The target is a MIP18 family-like domain-containing protein from Chloroflexota.

Target sequence: MVDAGQLRSAILEKMATVIDPESGVDVVRMRLIEDLAVDDAGRVSYTFRPSSAFCPIAVPLADAIQRAVAEVPGVASQEVQIIGFALSEELAAALKQAIEEKLRQVKGKAGEEPPSAKE

Starting minibinder sequence: SRRRRRAKLRAIRRLLREERRIVRENMSDEEVALFELQFEIFEKALENPSELSDDDLDEFIRMHKRFLRYLLRIKKARNQ

Modelled complex:
């Protein structure tokens, strides 16, 4: 049985395997991950802050981080905030929605479709 | 000046088009889908560029020139 502190450490180690391909440095050393929190139920939350508002790989990098965290045994769910990216609030919301949809796709492979927010 | 600013915007649009082309030609379908979201976000921002300062445009160009050089290295490696 892994406590939340041990799970948090395992998550950090796994995040450190995600390399920014332009810099060759992992996302943890680059300080792109903020406010990592884990509870006893395996609920994970963190903030992803790209190095620039104009980062050309923010979406692929956020996806890579989410996938890495999902591989850690004991992780039940993730809540990810993305800040310091996009040129407007509308674009930030679009990015968040796209990442959330990818996350649901992993959990809902059996054809489940969540209620549409709006059509 | 307005002339110089318009040239920067044209350069940014050319960078995005070339990046998109290389990504589509050299990456997996899953990677392309992720980058298409990325490209759409930046293209939407450029529909109303008045909110971008000249410094923002310079940073955009700098970041994306570096990224294009990275993409060209990927393309070259795949042609080996």
């Amino acid at each position: 049985m892994v406590d939340a502190g041990q799970l948090r450490s395992a998550i950090l180690e796994k995040m450190a395997t995600v390399i920014d391909p332009e810099s060759g440095v992992d996302v943890v050393r680059m300080r792109l991950i903020e406010d990592l929190a884990v509870d006893d139920a395996g609920r994970v939350s963190y903030t992803f802050r790209p190095s620039s508002a104009f980062c050309p790989i923010a979406v692929p990098l956020a996806d890579a981080i989410q996938r890495a965290v999902a591989e850690v045994p004991g992780v039940a769910s993730q809540e990810v905030q993305i800040i310091g990216f996009a040129l407007s609030e509308e674009l930030a919301a679009a990015l968040k929605q796209a990442i959330e949809e990818k996350l649901r796709q992993v959990k809902g492979k059996a054809g489940e479709e969540p209620p549409s927010a709006k059509e | 000046s307005r002339r110089r600013r318009r040239a920067k915007l044209r350069a940014i649009r050319r960078l995005l088009r070339e990046e998109r082309r290389i990504v589509r030609e050299n990456m997996s379908d899953e990677e392309v889908a992720l980058f298409e979201l990325q490209f759409e976000i930046f293209e939407k921002a450029l529909e109303n560029p008045s909110e971008l300062s000249d410094d923002d445009l310079d940073e955009f160009i700098r970041m994306h020139k570096r990224f294009l050089r990275y993409l060209l290295r990927i393309k070259k490696a795949r042609n080996q």

All structures and changes in binding described here are computed, not measured.

The first design makes the binder mutations L52E, E59W and F67N. Binder L52 and E59 flank target F54, E59 also hydrogen-bonds to target S52, and F67 covers target E22, P56 and I57. If we introduce these mutations, we see much looser predicted binding. No reliable pose emerges, but trading two hydrophobic side chains for polar ones plausibly costs nonpolar burial. The starting binder remains the running best.

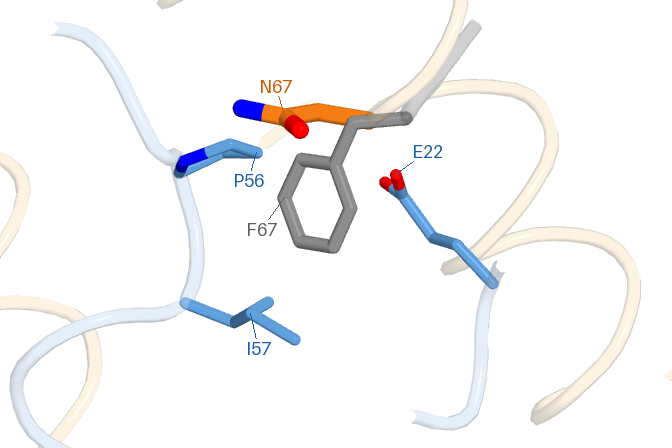
F67N, laid onto the earlier design's pose near target E22, P56 and I57, with the old side chain gray, the new one orange and target residues blue. Each close-up shows one of several predicted models, with close polar atoms joined by dashes; the description keeps to bonds found in a majority of the models.

Next come F35T, I41E and F67Y. Binder F35 rests on target I57 and P60, I41 on target F85, L91 and L95, and F67 on target E22, P56 and I57. For this variant, predicted affinity falls sharply. Binder Y67 keeps the old partners, but T35 only grazes target P60 and E41 retains just target L95. A charge in a hydrophobic patch is a likely liability.

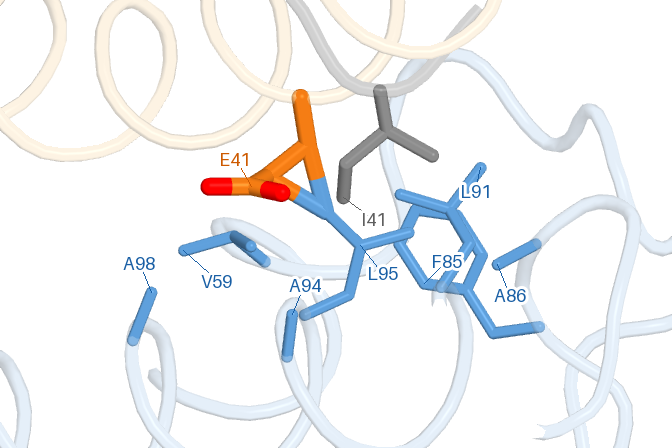
I41E with target F85, L91 and L95.

In the design with L34F, F42D and E59H, binder L34 originally contacts target V59, P60, D63 and K102, F42 covers target F54, C55 and F85, and E59 meets target S52 and F54. Carrying these mutations, the binder is predicted to be weaker than the running best. Binder F34 and H59 preserve their contacts, whereas D42 loses its hold, suggesting that the missing aromatic ring matters.

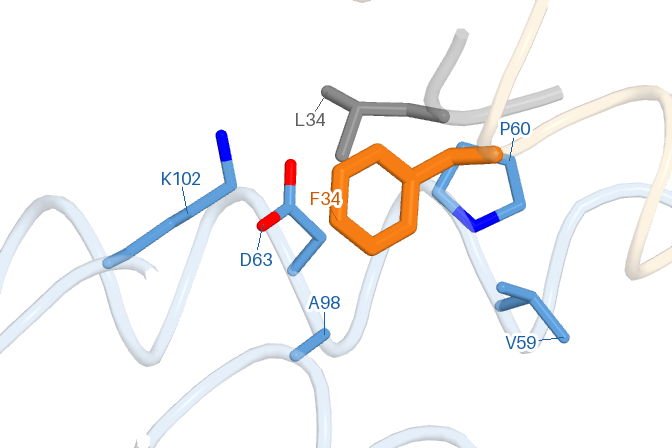
L34F with target V59, P60, D63 and K102.

L37G and R66K alter a binder leucine lying against target V59 and A98 and an arginine salt-bridged to target E22. With this pair, the modelled binder ends up binding worse. Glycine leaves the leucine's space empty, and lysine, though still positive, scarcely reaches target E22. Either loss could be responsible.

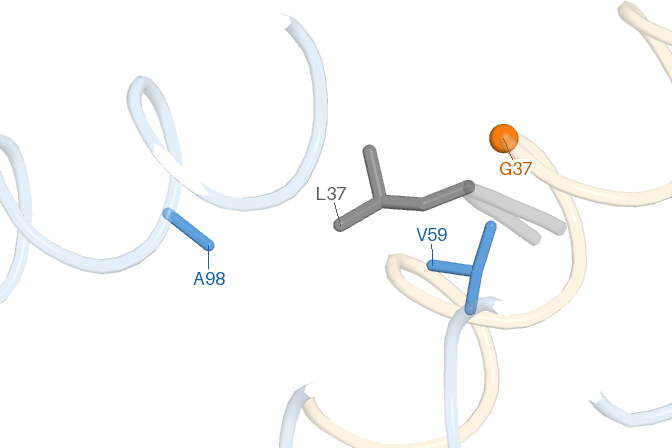
L37G with target V59 and A98.

L34F is now paired with F42A, changing the binder residues beside target V59 and P60 and over target F54, C55 and F85. If we introduce both, the prediction is far looser binding. Binder A42 makes no lasting contact, F34 slips off target V59, and binder H64 loses its hydrogen bond to the target F54 backbone. That bond also vanished in the F42D design, so the ring may help seat its neighbors.

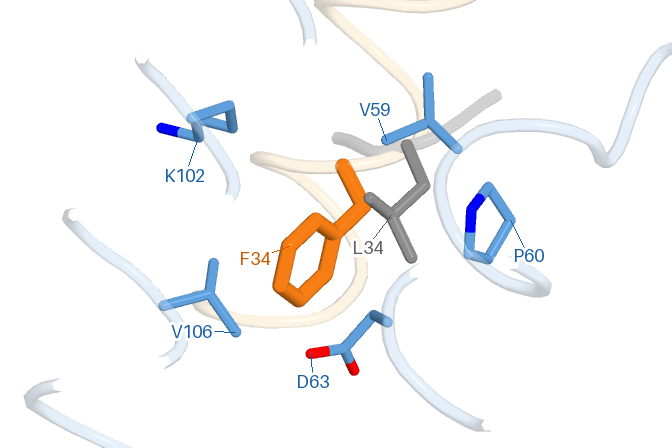
L34F with target V59, P60, D63 and K102.

The following design combines E30L and L34M. Binder E30 forms salt bridges with target R67 and K102 despite lying near the negative target D63, while L34 sits against target V59, P60, D63 and K102. For this variant, computed affinity falls. Binder M34 keeps the same partners, but L30 merely leans on target R67. The salt bridges seem to be worth more than relief from repulsion.

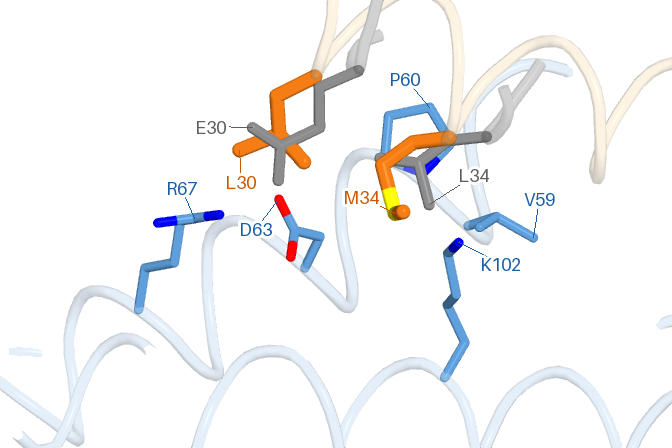
E30L and L34M with target V59, P60, D63, R67 and K102.

L34F, K44M and F67A change the binder leucine beside target V59 and P60, a lysine that brushes target L91, and the ring over target E22, P56 and I57. Carrying all three, the binder is expected to be much weaker. Binder M44 settles against target L91, but F34 loses target P60 and A67 reaches only target P56. The added contact apparently cannot repay these losses.

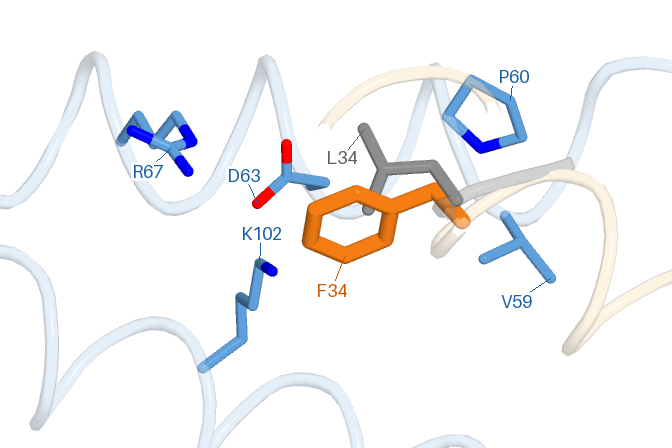
L34F with target V59, P60, D63, R67 and K102.

E30D, L34Y and L37V involve the binder's salt bridges to target R67 and K102 and both of its leucines around target V59. With these, the binder ends up binding far worse in the prediction. Binder Y34 gains a hydrogen bond to target D63, but neither it nor D30 engages target K102, and V37 loses target A98. The shorter side chains at 30 and 37 probably lack the reach.

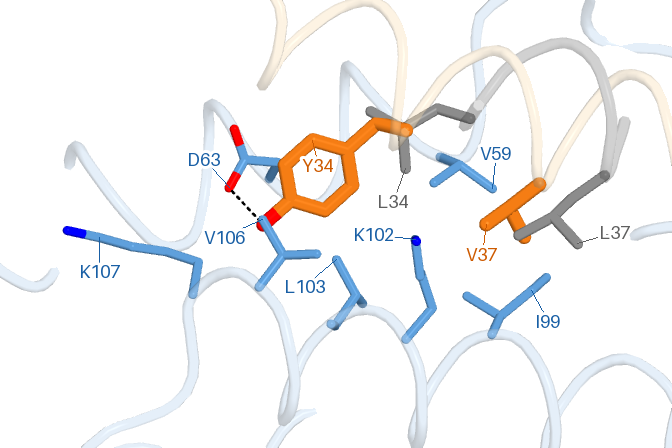
L34Y and L37V with target V59, D63 and K102.

Another design carries D56Y and Y70V. Binder D56 borders target F54, and Y70 lies over target P21 and E22. If we introduce this pair, we see much looser modelled binding. Binder Y56 still meets target F54, but V70 loses contact and binder E59 gives up its hydrogen bond to target S52. Valine is probably too short to replace the ring, and the new tyrosine may disturb its neighbors.

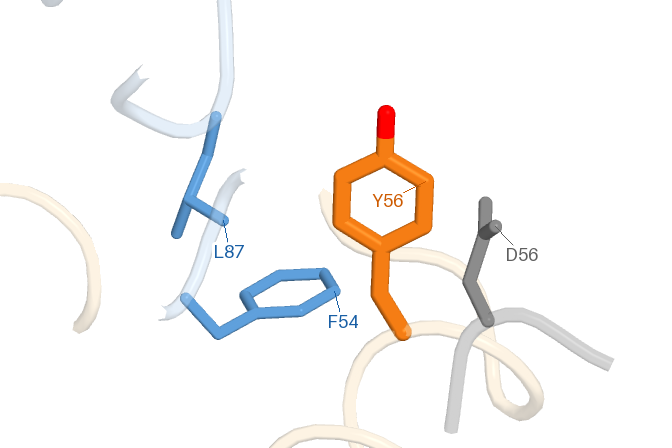
D56Y with target F54 and L87.

L37G, D56S and Y70H alter the binder's contacts with target V59 and A98, F54, and P21 and E22, respectively. For this variant, predicted affinity drops steeply. Its placement is too uncertain to read contacts from, although shrinking three separate contact points plausibly leaves too little to hold it.

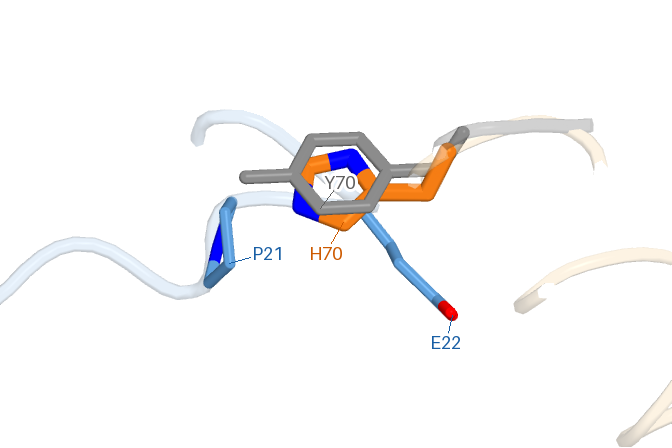
Y70H, laid onto the earlier design's pose, with target P21 and E22.

Consider Q38R with I41F. Binder Q38 hydrogen-bonds to the backbone of target C55, A58 and V59, and I41 nestles among target F85, L91 and L95. Carrying these mutations, the binder is predicted to be weaker. Binder R38 bonds to the backbone of target A53 and C55, abandoning A58 and V59, while F41 trades target L95 for L87. Arginine can only donate hydrogen bonds, so it may suit this site less well than an amide, which also accepts them.

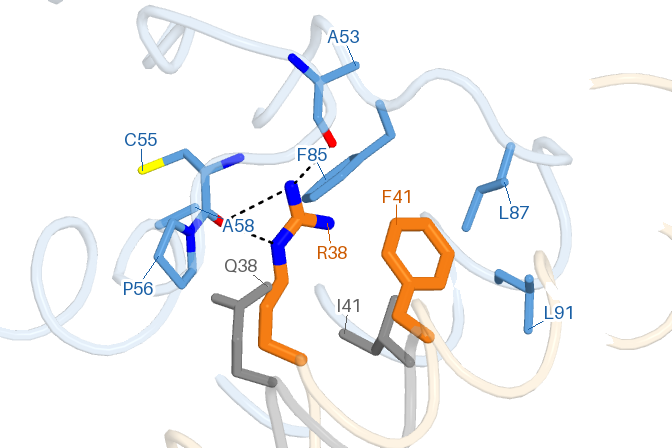
Q38R and I41F with target A53, C55, A58, F85, L87 and L91.

Next are E40G and M63E. Binder E40 has no persistent contact with the target, and M63 rests against target S52. With this pair, the modelled binder ends up binding better. Binder G40 remains out of contact and E63 still touches target S52, so the contacts explain neither the gain nor which mutation supplies it. Both are carried forward in the new running best.

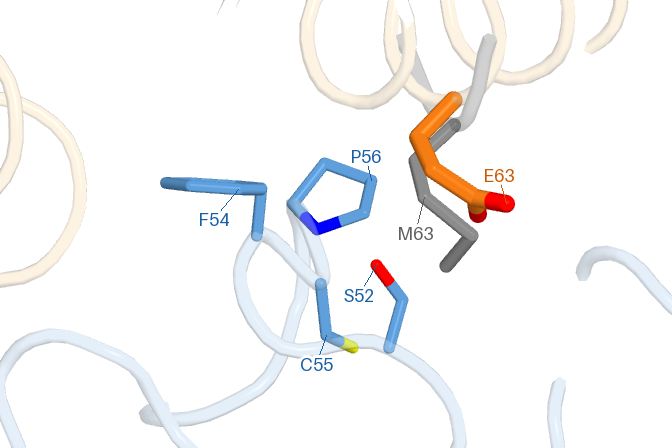
M63E with target S52, F54, C55 and P56.

On this background come Q38F and E63L. Binder Q38 now hydrogen-bonds to the backbone of target A58 and V59, and E63 adjoins target S52. If we introduce these mutations, the prediction is far looser binding. The complex has no dependable pose. Phenylalanine cannot replace the amide's hydrogen bonds and may leave target backbone groups unsatisfied, though the leucine could also contribute.

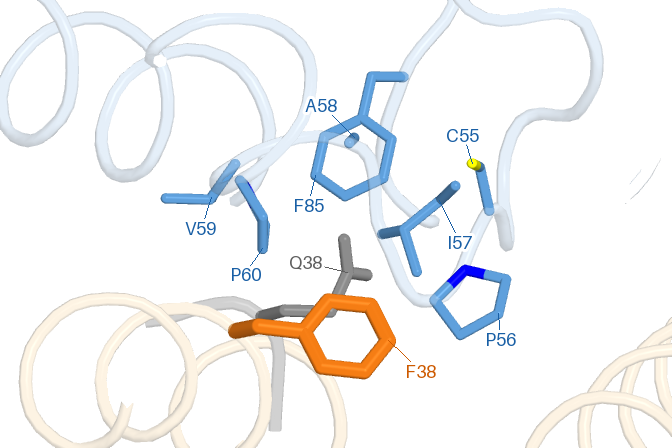
Q38F with target C55, P56, A58 and V59.

The next design combines E31M, A45L and F60W. Binder E31 makes no stable contact, A45 touches target L87, and F60 lies against target F54. For this variant, predicted affinity rises relative to the running best. Binder M31 reaches target P60, L45 spans target F54 and L87, and W60 stays on target F54. Binder F42 also picks up target P56, and K44 forms a salt bridge with target E90. The larger side chains probably extend the buried surface, although their shares cannot be separated. All three join the running best.

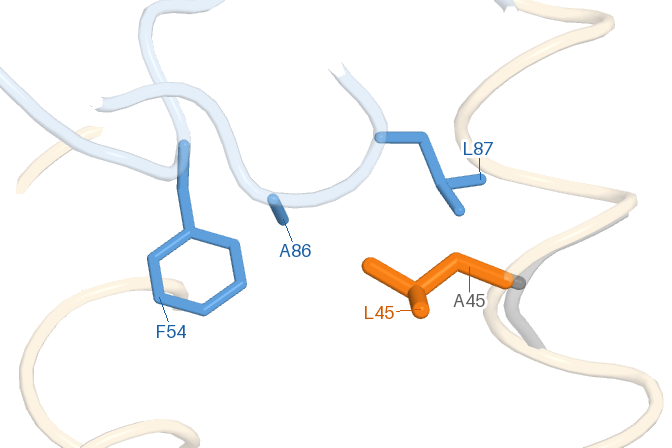
A45L with target F54, A86 and L87.

Q38F, F42I and K44L replace the binder amide bonded to target A58 and V59, the ring over target F54, C55, P56 and F85, and the lysine paired with target E90. Carrying them, the binder is expected to be far weaker than the running best. As in the earlier Q38F design, no trustworthy pose is found. Added hydrophobicity seems a poor substitute for well-placed polar groups.

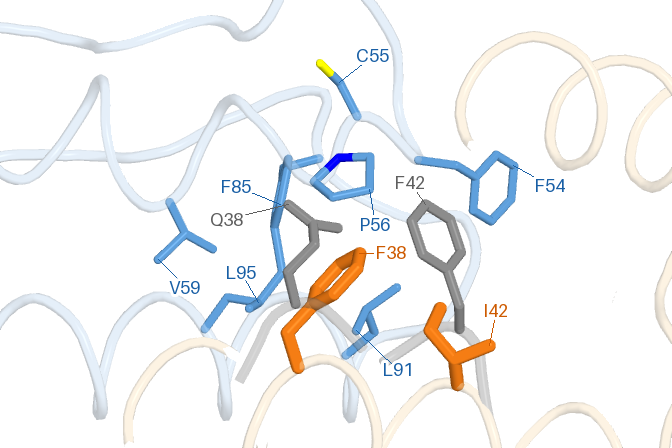
Q38F and F42I with target F54, C55, P56, V59 and F85.

In the design with L37E, Q38N and L52D, binder L37 starts against target V59 and A94, Q38 at the backbone of target A58 and V59, and L52 on target F54. With these mutations, the binder ends up binding much worse in the model. Binder N38 keeps the backbone bonds and E37 finds a salt bridge to target K102, but E37 leaves its nonpolar partners, and both D52 and binder L45 lose target F54. Uncovering these hydrophobic surfaces likely outweighs the new charge pair.

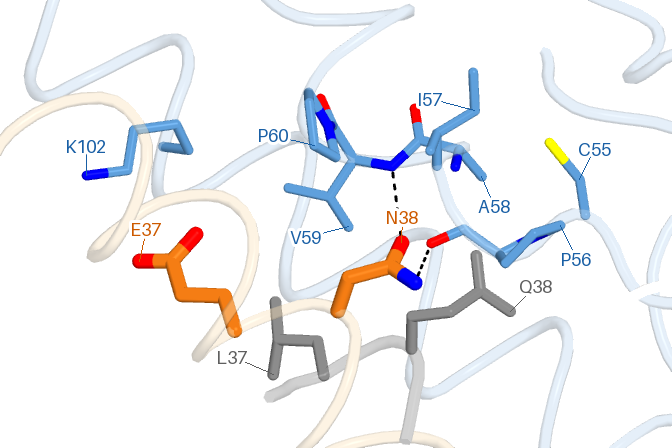
L37E and Q38N with target P56, A58, V59 and K102.

F42Y and L45P change the binder ring over target F54, C55, P56 and F85 and the leucine spanning target F54 and L87. If we introduce both, we see looser predicted binding. Binder Y42 hydrogen-bonds to the target C55 backbone and touches target L87, but neither it nor P45 covers target F54. Proline may also strain the binder's second helix. The running best is unchanged.

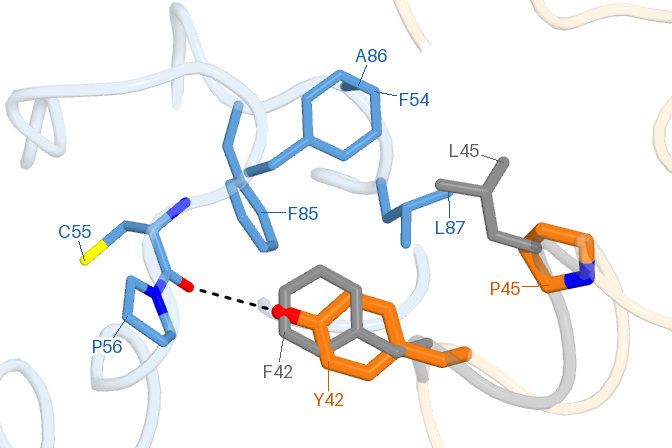
F42Y and L45P with target F54, C55, F85 and L87.

The best design overall carries E31M, E40G, A45L, F60W and M63E. It is predicted to bind far better than the starting binder, with a confidently modelled interface.

Final sequence: SRRRRRAKLRAIRRLLREERRIVRENMSDEMVALFELQFGIFEKLLENPSELSDDDLDEWIREHKRFLRYLLRIKKARNQ

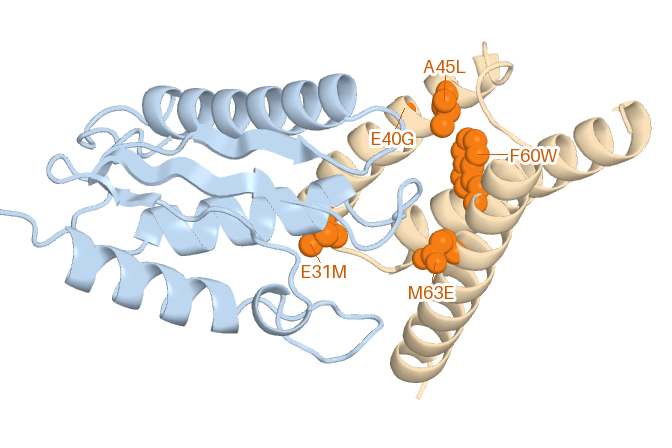
The whole final complex, with the target pale blue, the binder pale orange and side chains that differ from the start as orange spheres.

Because mutations always came in groups, individual preferences are inferences. The predictions favor a binder that encloses target F54 and covers the nonpolar surfaces nearby, using phenylalanine at binder position 42, leucines at 45 and 52, and an aromatic ring at 60. They also favor hydrophobic side chains at binder 31, 34, 35 and 37 around target V59 and P60, isoleucine at 41 against target F85 and L91, and rings at 67 and 70 over target P56, I57, P21 and E22.

Among polar residues, the predictions favor glutamine at binder 38 for the backbone of target A58 and V59, with binder E59 and H64 bonding to target S52 and the F54 backbone. Binder E30 suits target R67 and K102, K44 suits target E90, and glutamate is accepted at binder 63. The changes to avoid are shrinking the large hydrophobic side chains, putting acids in their place, shortening or removing salt-bridge partners, and replacing the amide at binder 38 with a bulky group.